Scientist: What are we starting from?

Colleague: Two chains. The target is a predicted thioesterase from Prochlorococcus, and the binder is a 94-residue helical minibinder.

Target: MVFKGEQLKPWVLKKIVLPQHTDHAGVMWHGSYFNWLEEGRINALSKVGLSYAELSKQGLEIPVFHLQIKYISPLYHGDEVLMESRVLTKKGIRWPWKTIFLKDQNQLSAEANIELVLVKRDQKGIRLLRNYPQKIEVAFSNLQKGSS
Starting binder: HRRISREELEEFRRLAEEYLDAARRGEPPSAGLIDELERAVEEAKAASASDEDEEELFDQAEVAILSYRNGFRDLANLAMRAFRDKAERMLRRS

Predicted starting complex, target first:
């Protein structure tokens, strides 16, 4: 099996824009993007064994501290949207994610850059973790390898 | 490039504590505090020798500053406490 040149398959979420996702003009509003981004992260995390509920039982949380969305073309009621998410290499305590929104599976409509941190809460207090526990490090490595 | 000085760490702890004191009172930090912290951190980071403890300290500061400016108040408070605690640990070691 050839590793060099291995293509990373993104984490995928398929959505359809419904009236509840839109403003009065039928255009998807910014809050819907935030909700879909969170859904995509939850889905990817669950597939690598890191549900938010399980993390919380261990005193762990993965808050977003920075989110930037570039809106390239609007999404309208009825549009079919493919979200592709890729988890990038950790930068210190920061874990970058990129998600693109593809209208009709090939037309770039939006790009999101997201930065997450891992927070541990225990009797010693609250800490931002630079070095993840082994189970979590393995799971995030699997996130970086993509959905295959 | 050089190790972060004791004086720089003391300043970080002081600025972080000032922020945390205001937060405990449910008040915003004094005007300019976040800008002052950012400048102090940027100056120290520019001189840094890429020490692991210093990198973690700077990352925590960046999360605190960005979280505050982006309106994520709870995360900003949490990151500021982590930043203050890290600075204190580094001071005890120095």
């Amino acid at each position: 099996m050839v590793f060099k040149g291995e293509q990373l398959k993104p984490w995928v979420l398929k959505k359809i824009v419904l009236p509840q996702h839109t403003d009065h003009a039928g255009v998807m509003w910014h809050g819907s993007y935030f909700n879909w981004l969170e859904e995509g992260r939850i889905n990817a995390l669950s597939k690598v064994g890191l549900s938010y509920a399980e993390l919380s039982k261990q005193g762990l949380e993965i808050p977003v501290f920075h989110l930037q969305i570039k809106y390239i073309s609007p999404l309208y009621h009825g549009d079919e949207v493919l979200m592709e998410s890729r988890v990038l290499t950790k930068k210190g305590i920061r874990w970058p994610w990129k998600t693109i929104f593809l209208k009709d599976q090939n037309q770039l409509s939006a790009e999101a850059n997201i930065e997450l941190v891992l927070v541990k809460r225990d009797q010693k207090g609250i800490r931002l973790l630079r070095n993840y526990p082994q189970k979590i490090e393995v799971a995030f490595s699997n996130l970086q390898k993509g959905s295959s | 490039h050089r190790r972060i000085s004791r004086e720089e760490l003391e300043e970080f702890r002081r600025l972080a504590e000032e922020y945390l004191d205001a937060a405990r009172r449910g008040e915003p930090p004094s005007a300019g505090l976040i800008d002052e912290l950012e400048r102090a951190v940027e100056e120290a980071k520019a001189a840094s020798a890429s020490d692991e403890d210093e990198e973690e300290l700077f990352d925590q500061a960046e999360v605190a500053i960005l979280s505050y400016r982006n309106g994520f108040r709870d995360l900003a408070n949490l990151a500021m406490r982590a930043f203050r605690d890290k600075a204190e640990r580094m001071l005890r070691r120095s």

Scientist: Where do they meet?

Colleague: Binder helices 3 and 4 lie against target strands carrying F65, V117, V119, I126 and L128, with P63, I93, R94 and R130 in nearby loops. So the site is a greasy patch edged with positive charge. Nobody has measured binding here: both the structures and the effects we discuss come from a structure prediction model.

Scientist: Start with helix 3 of the binder. E56 packs on target R130, while D59 packs on I93 and forms a salt bridge with R130. What does the double swap E56->Y, D59->A do?

Colleague: It is predicted to be harmful, so the working design stays as it is. The model finds no settled pose for the pair, so neither new side chain has contacts we can read. Alanine can't carry D59's charge, which probably costs something beside an arginine, but the round can't divide the blame.

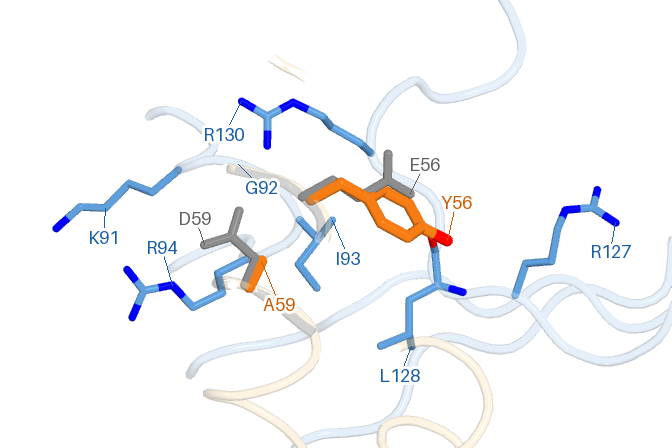
Close-up of E56->Y and D59->A laid onto the earlier design's pose, old side chains gray, new ones orange, and target residues including I93, R94 and R130 blue. In every panel, a dashed line is a polar contact in that particular model; a bond that most other predictions lack is treated as absent in the text.

Scientist: Next, E62->K with L75->T. In the working design, E62 on helix 3 pairs with target R94, and L75 on helix 4 packs on P63 and F65.

Colleague: Predicted binding is reduced, and the working design is kept. Again the pose is uncertain. Lysine puts a positive charge where a negative one faced R94, and threonine is smaller and more polar than leucine. Either could plausibly hurt; the round doesn't say which does.

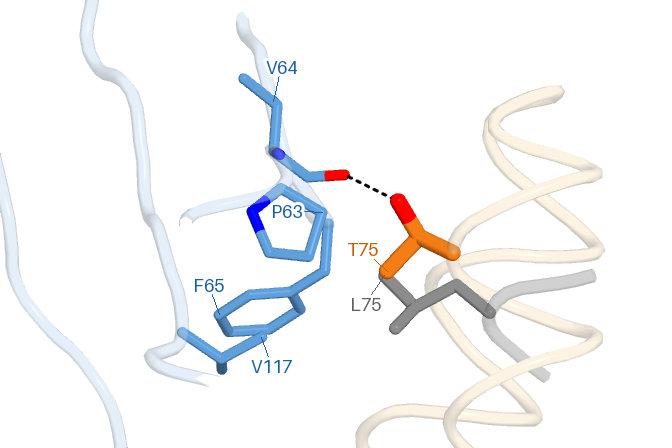
Close-up of L75->T, old side chain gray, new one orange, with target P63, V64, F65 and V117 in blue.

Scientist: What about S67->A on helix 3 together with L78->I on helix 4? S67 only grazes target F65, while L78 packs on V119, I126 and L128.

Colleague: This pair comes out ahead in the prediction, and both swaps enter the working design. The contacts don't explain why. A67 still only grazes F65, I78 keeps V119 and I126 but loses L128, and N70 loses its hydrogen bond to H66. The gain belongs to the pair, not to either swap.

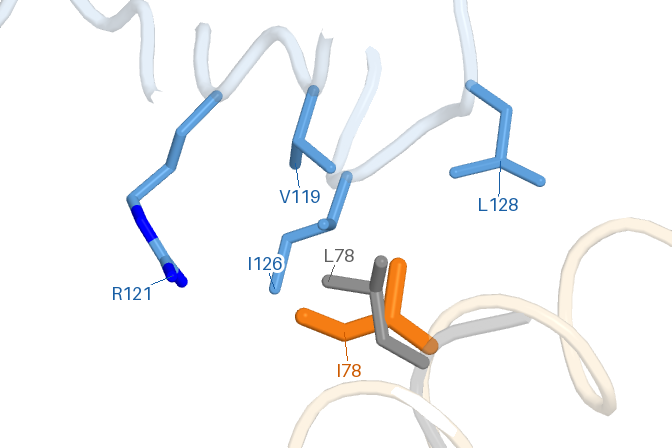
Close-up of L78->I, old side chain gray, new one orange, with target V119, R121, I126 and L128 in blue.

Scientist: F72 sits in the loop between helices 3 and 4, against target V64 and F65. Does a larger aromatic work there, F72->W?

Colleague: The predicted effect is negative, and F72 stays. Since this swap is alone, the loss is its own. Tryptophan is also aromatic, so its extra bulk may be the trouble, but without a dependable pose that remains a guess.

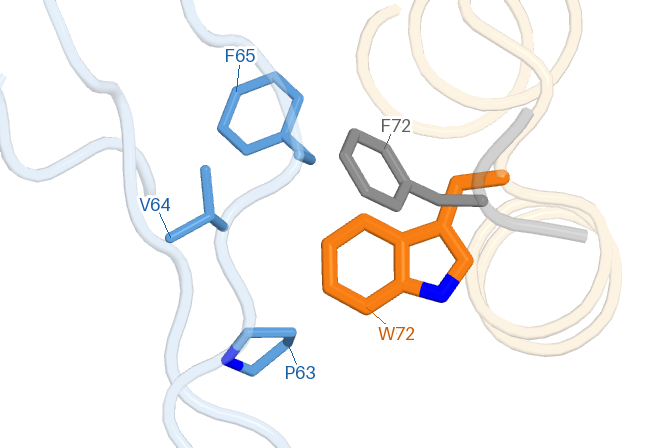
Close-up of F72->W, old side chain gray, new one orange, with target P63, V64 and F65 in blue.

Scientist: Then two large aromatics at once, A67->Y and L75->W. A67 lies close to F65, and L75 now packs on P63, F65 and V117.

Colleague: The pair is predicted to be strongly harmful, so the working design doesn't change. No trustworthy contacts come with it. Both replacements are much bigger than what they replace, so crowding around F65 is a fair inference, though it can't be pinned on one of them.

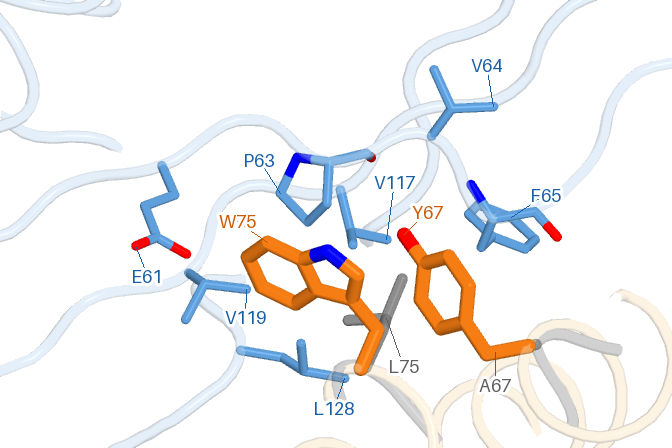
Close-up of A67->Y and L75->W laid onto the earlier design's pose, old side chains gray, new ones orange, and target residues including P63, F65 and V117 blue.

Scientist: Back to helix 3 for E56->K and V63->M. E56 now just brushes target R130, and V63 packs on F65 and V117.

Colleague: Predicted binding is greatly reduced, and neither swap is kept. Lysine would bring positive charge towards R130, which probably doesn't help. Methionine is still hydrophobic, so its share of the loss is unclear, and the pose is too uncertain to settle it.

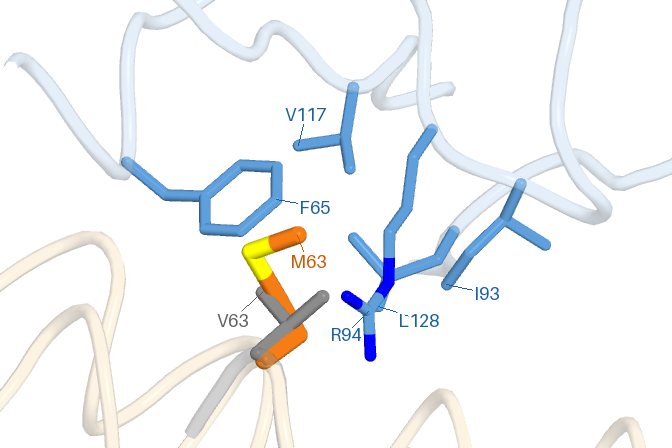
Close-up of V63->M laid onto the earlier design's pose, old side chain gray, new one orange, and target residues including F65, V117 and L128 blue.

Scientist: Now D59->Y with L75->V. In the working design, D59 packs on I93 and its salt bridge is with R94 rather than R130.

Colleague: The combination falls far behind in the prediction, and the working design stands. Tyrosine has no negative charge to offer R94, and valine is shorter than leucine against P63, F65 and V117. Both are plausible costs, but the model gives no clear pose to weigh them.

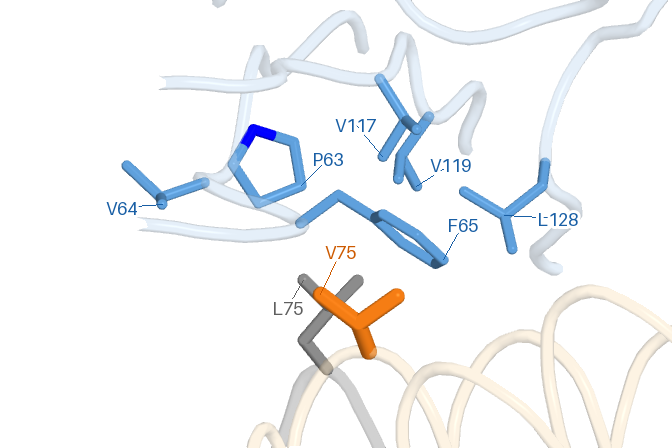
Close-up of L75->V, old side chain gray, new one orange, with target residues including P63, F65 and V117 in blue.

Scientist: On helix 4, L75->Q and A79->T? A79 sits near target L128 with little contact.

Colleague: That is predicted to be very harmful, and both original residues remain. Glutamine is polar where L75 meets a hydrophobic surface, a likely problem. With A79->T alongside and no reliable pose, its share can't be separated.

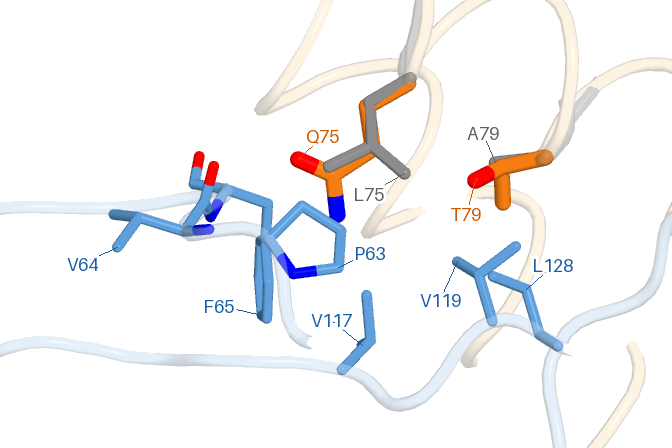
Close-up of L75->Q and A79->T laid onto the earlier design's pose, old side chains gray, new ones orange, and target residues including P63, F65 and L128 blue.

Scientist: D59->N by itself keeps the size nearly the same and removes the charge. What happens?

Colleague: Predicted binding drops sharply, so D59 stays. This is the cleanest test of the position: asparagine is polar and similar in size, but can't form the salt bridge with R94. The negative charge itself therefore seems to matter, even though the variant's own contacts are unclear.

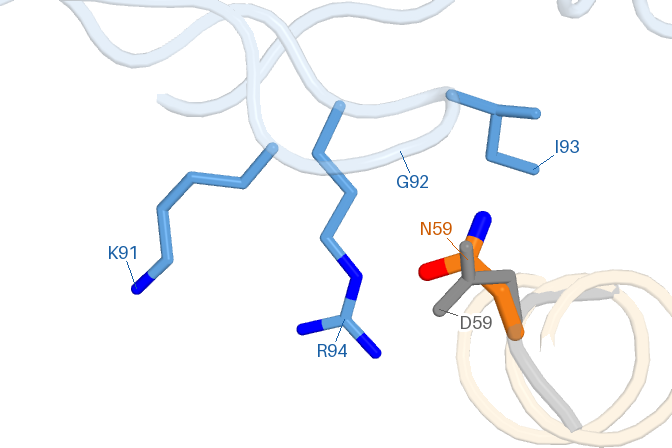
Close-up of D59->N laid onto the earlier design's pose, old side chain gray, new one orange, with target K91, G92, I93 and R94 in blue.

Scientist: And A67->I with A82->W? A67 is near F65, and A82, further along helix 4, is near L128.

Colleague: The predicted effect is strongly negative, and both alanines remain. Each swap adds bulk where a small residue sits close to the target, so crowding is again a possible reason. The model offers no firm pose, and the two effects can't be told apart.

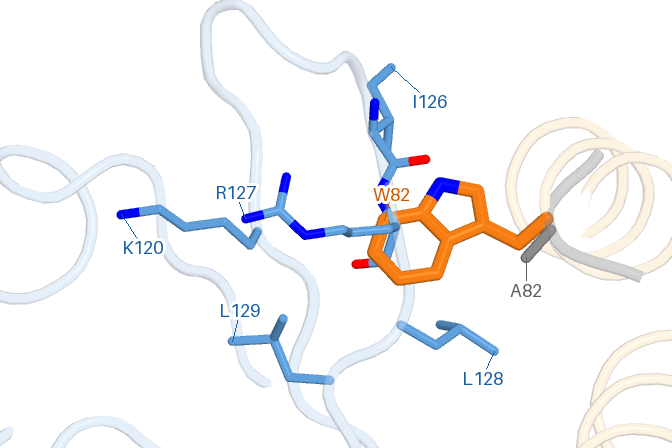
Close-up of A82->W laid onto the earlier design's pose, old side chain gray, new one orange, and target residues including I126, L128 and L129 blue.

Scientist: D59->Y again, this time with L66->K. L66 packs on target F65.

Colleague: The pair lands far behind in the prediction and is dropped. The loss of D59's charge probably contributes, as D59->N suggests. Lysine also puts a charge where leucine touches an aromatic ring, but L66 isn't tested alone, and the pose is unsettled.

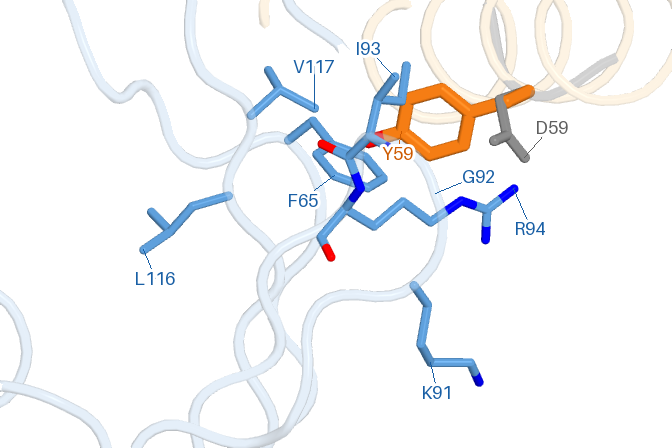
Close-up of D59->Y laid onto the earlier design's pose, old side chain gray, new one orange, and target residues including F65, I93 and R94 blue.

Scientist: L75->K, with nothing else changed?

Colleague: It is predicted to be highly harmful, and L75 stays. Here the loss does belong to position 75. A charged side chain is likely a poor substitute for leucine against P63, F65 and V117, although no confident contacts show where the lysine goes.

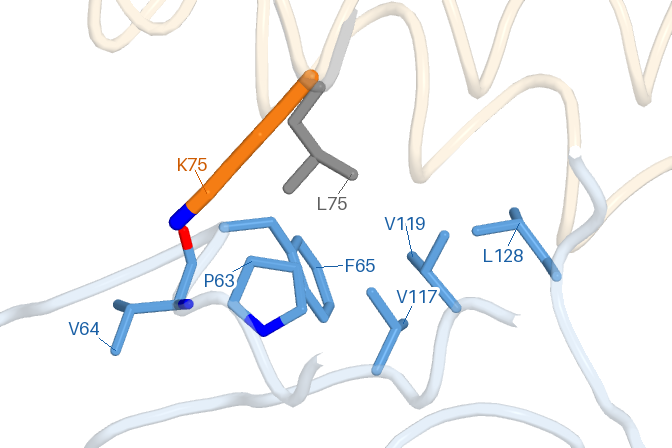
Close-up of L75->K laid onto the earlier design's pose, old side chain gray, new one orange, and target residues including P63, F65 and V117 blue.

Scientist: E56 alone, then, as E56->F. It gives up a negative charge that only brushes R130.

Colleague: It is predicted to be very helpful, and F56 joins the working design. The phenylalanine packs on I93 and R130, so a broad aromatic surface probably suits this spot better. Nearby, D53 gains a salt bridge with R130 and A67 now packs on F65. There are losses too: D59's salt bridge with R94, and V63's packing on V117.

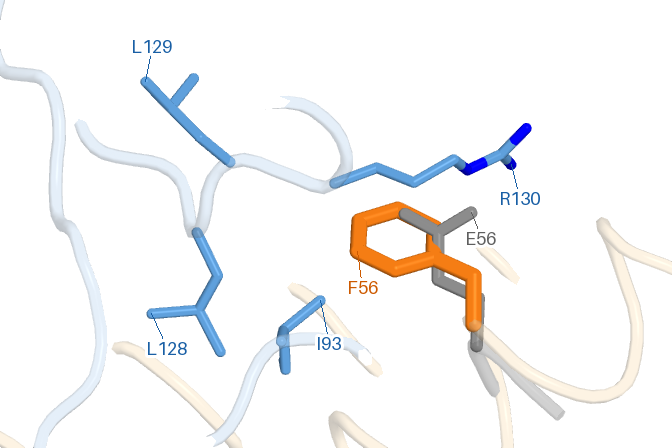
Close-up of E56->F, old side chain gray, new one orange, with target I93, L128, L129 and R130 in blue.

Scientist: N70, near the end of helix 3, packs on H66 and its side chain hydrogen-bonds to the backbone of L67. What about N70->E?

Colleague: Predicted binding is reduced, and N70 is retained. The glutamate still packs on H66 and hydrogen-bonds to it, but the bond to L67's backbone is gone, as is A67's packing on F65. Losing those contacts may outweigh the new bond.

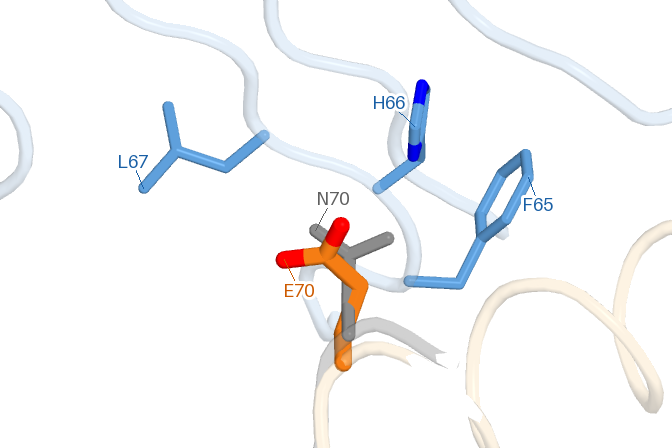
Close-up of N70->E, old side chain gray, new one orange, with target F65, H66 and L67 in blue.

Scientist: Then Q60->S on helix 3 with A82->T on helix 4. Q60 packs on L128, and A82 has no steady contact.

Colleague: The pair is predicted to be helpful, and both swaps are carried forward. S60 only skims I93 and L128, but T82 packs on L128 and its side chain hydrogen-bonds to that residue's backbone. D59's salt bridge with R94 also returns. Those gains may explain the result, though the credit stays shared.

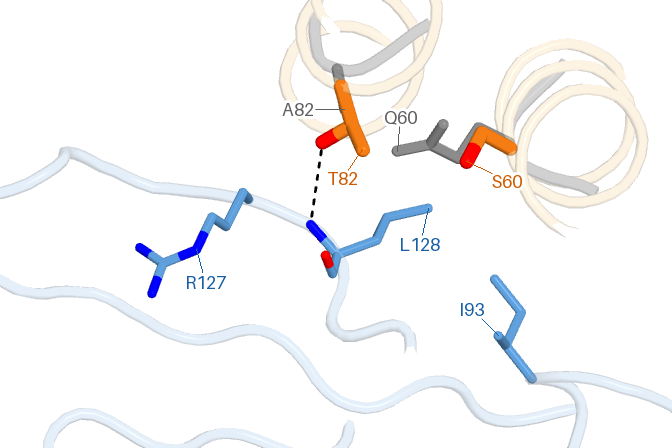
Close-up of Q60->S and A82->T, old side chains gray, new ones orange, with target I93, R127 and L128 in blue.

Scientist: So which design is best overall?

Colleague: The one from that last round, carrying E56->F, Q60->S, S67->A, L78->I and A82->T. It is predicted to be far better than the start.

Final binder: HRRISREELEEFRRLAEEYLDAARRGEPPSAGLIDELERAVEEAKAASASDEDEEFLFDSAEVAILAYRNGFRDLANIAMRTFRDKAERMLRRS

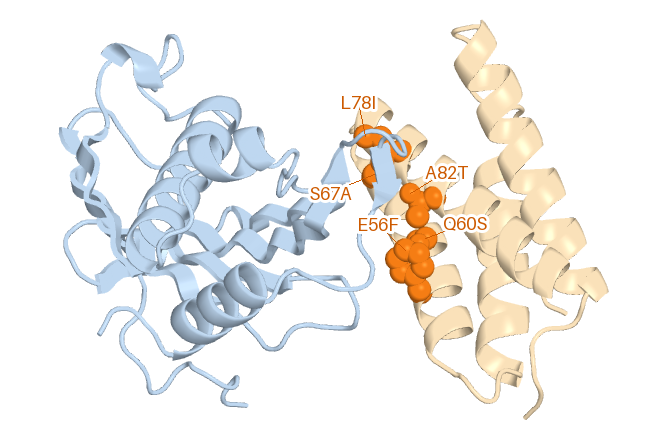
The whole final complex, target pale blue and binder pale orange, with side chains that differ from the start shown as orange spheres.

Scientist: What does this target want from a binder?

Colleague: The predictions favor a hydrophobic core around F65, with V63, L66, F72 and L75 all packing there. Leucine is the safest choice at 75: threonine, tryptophan, valine, glutamine and lysine all appear in losing rounds, though only lysine is tested alone. F72 is favored over tryptophan.

At the charged edge, keep negative residues facing the arginines: D59 and E62 towards R94, D53 towards R130. The D59->N round supports the charge at 59 most directly; E62 is tested only in a pair. Position 56 favors phenylalanine, which finally packs on I93, L128, L129 and R130. Tyrosine loses there, but alongside D59->A, so it isn't ruled out.

Keep N70 for its bond to the backbone of L67. Alanine looks suitable at 67 and threonine at 82, while larger residues at both lose in paired rounds. Avoid crowding those small positions, putting charge into the greasy core, or removing the negative charge that faces R94.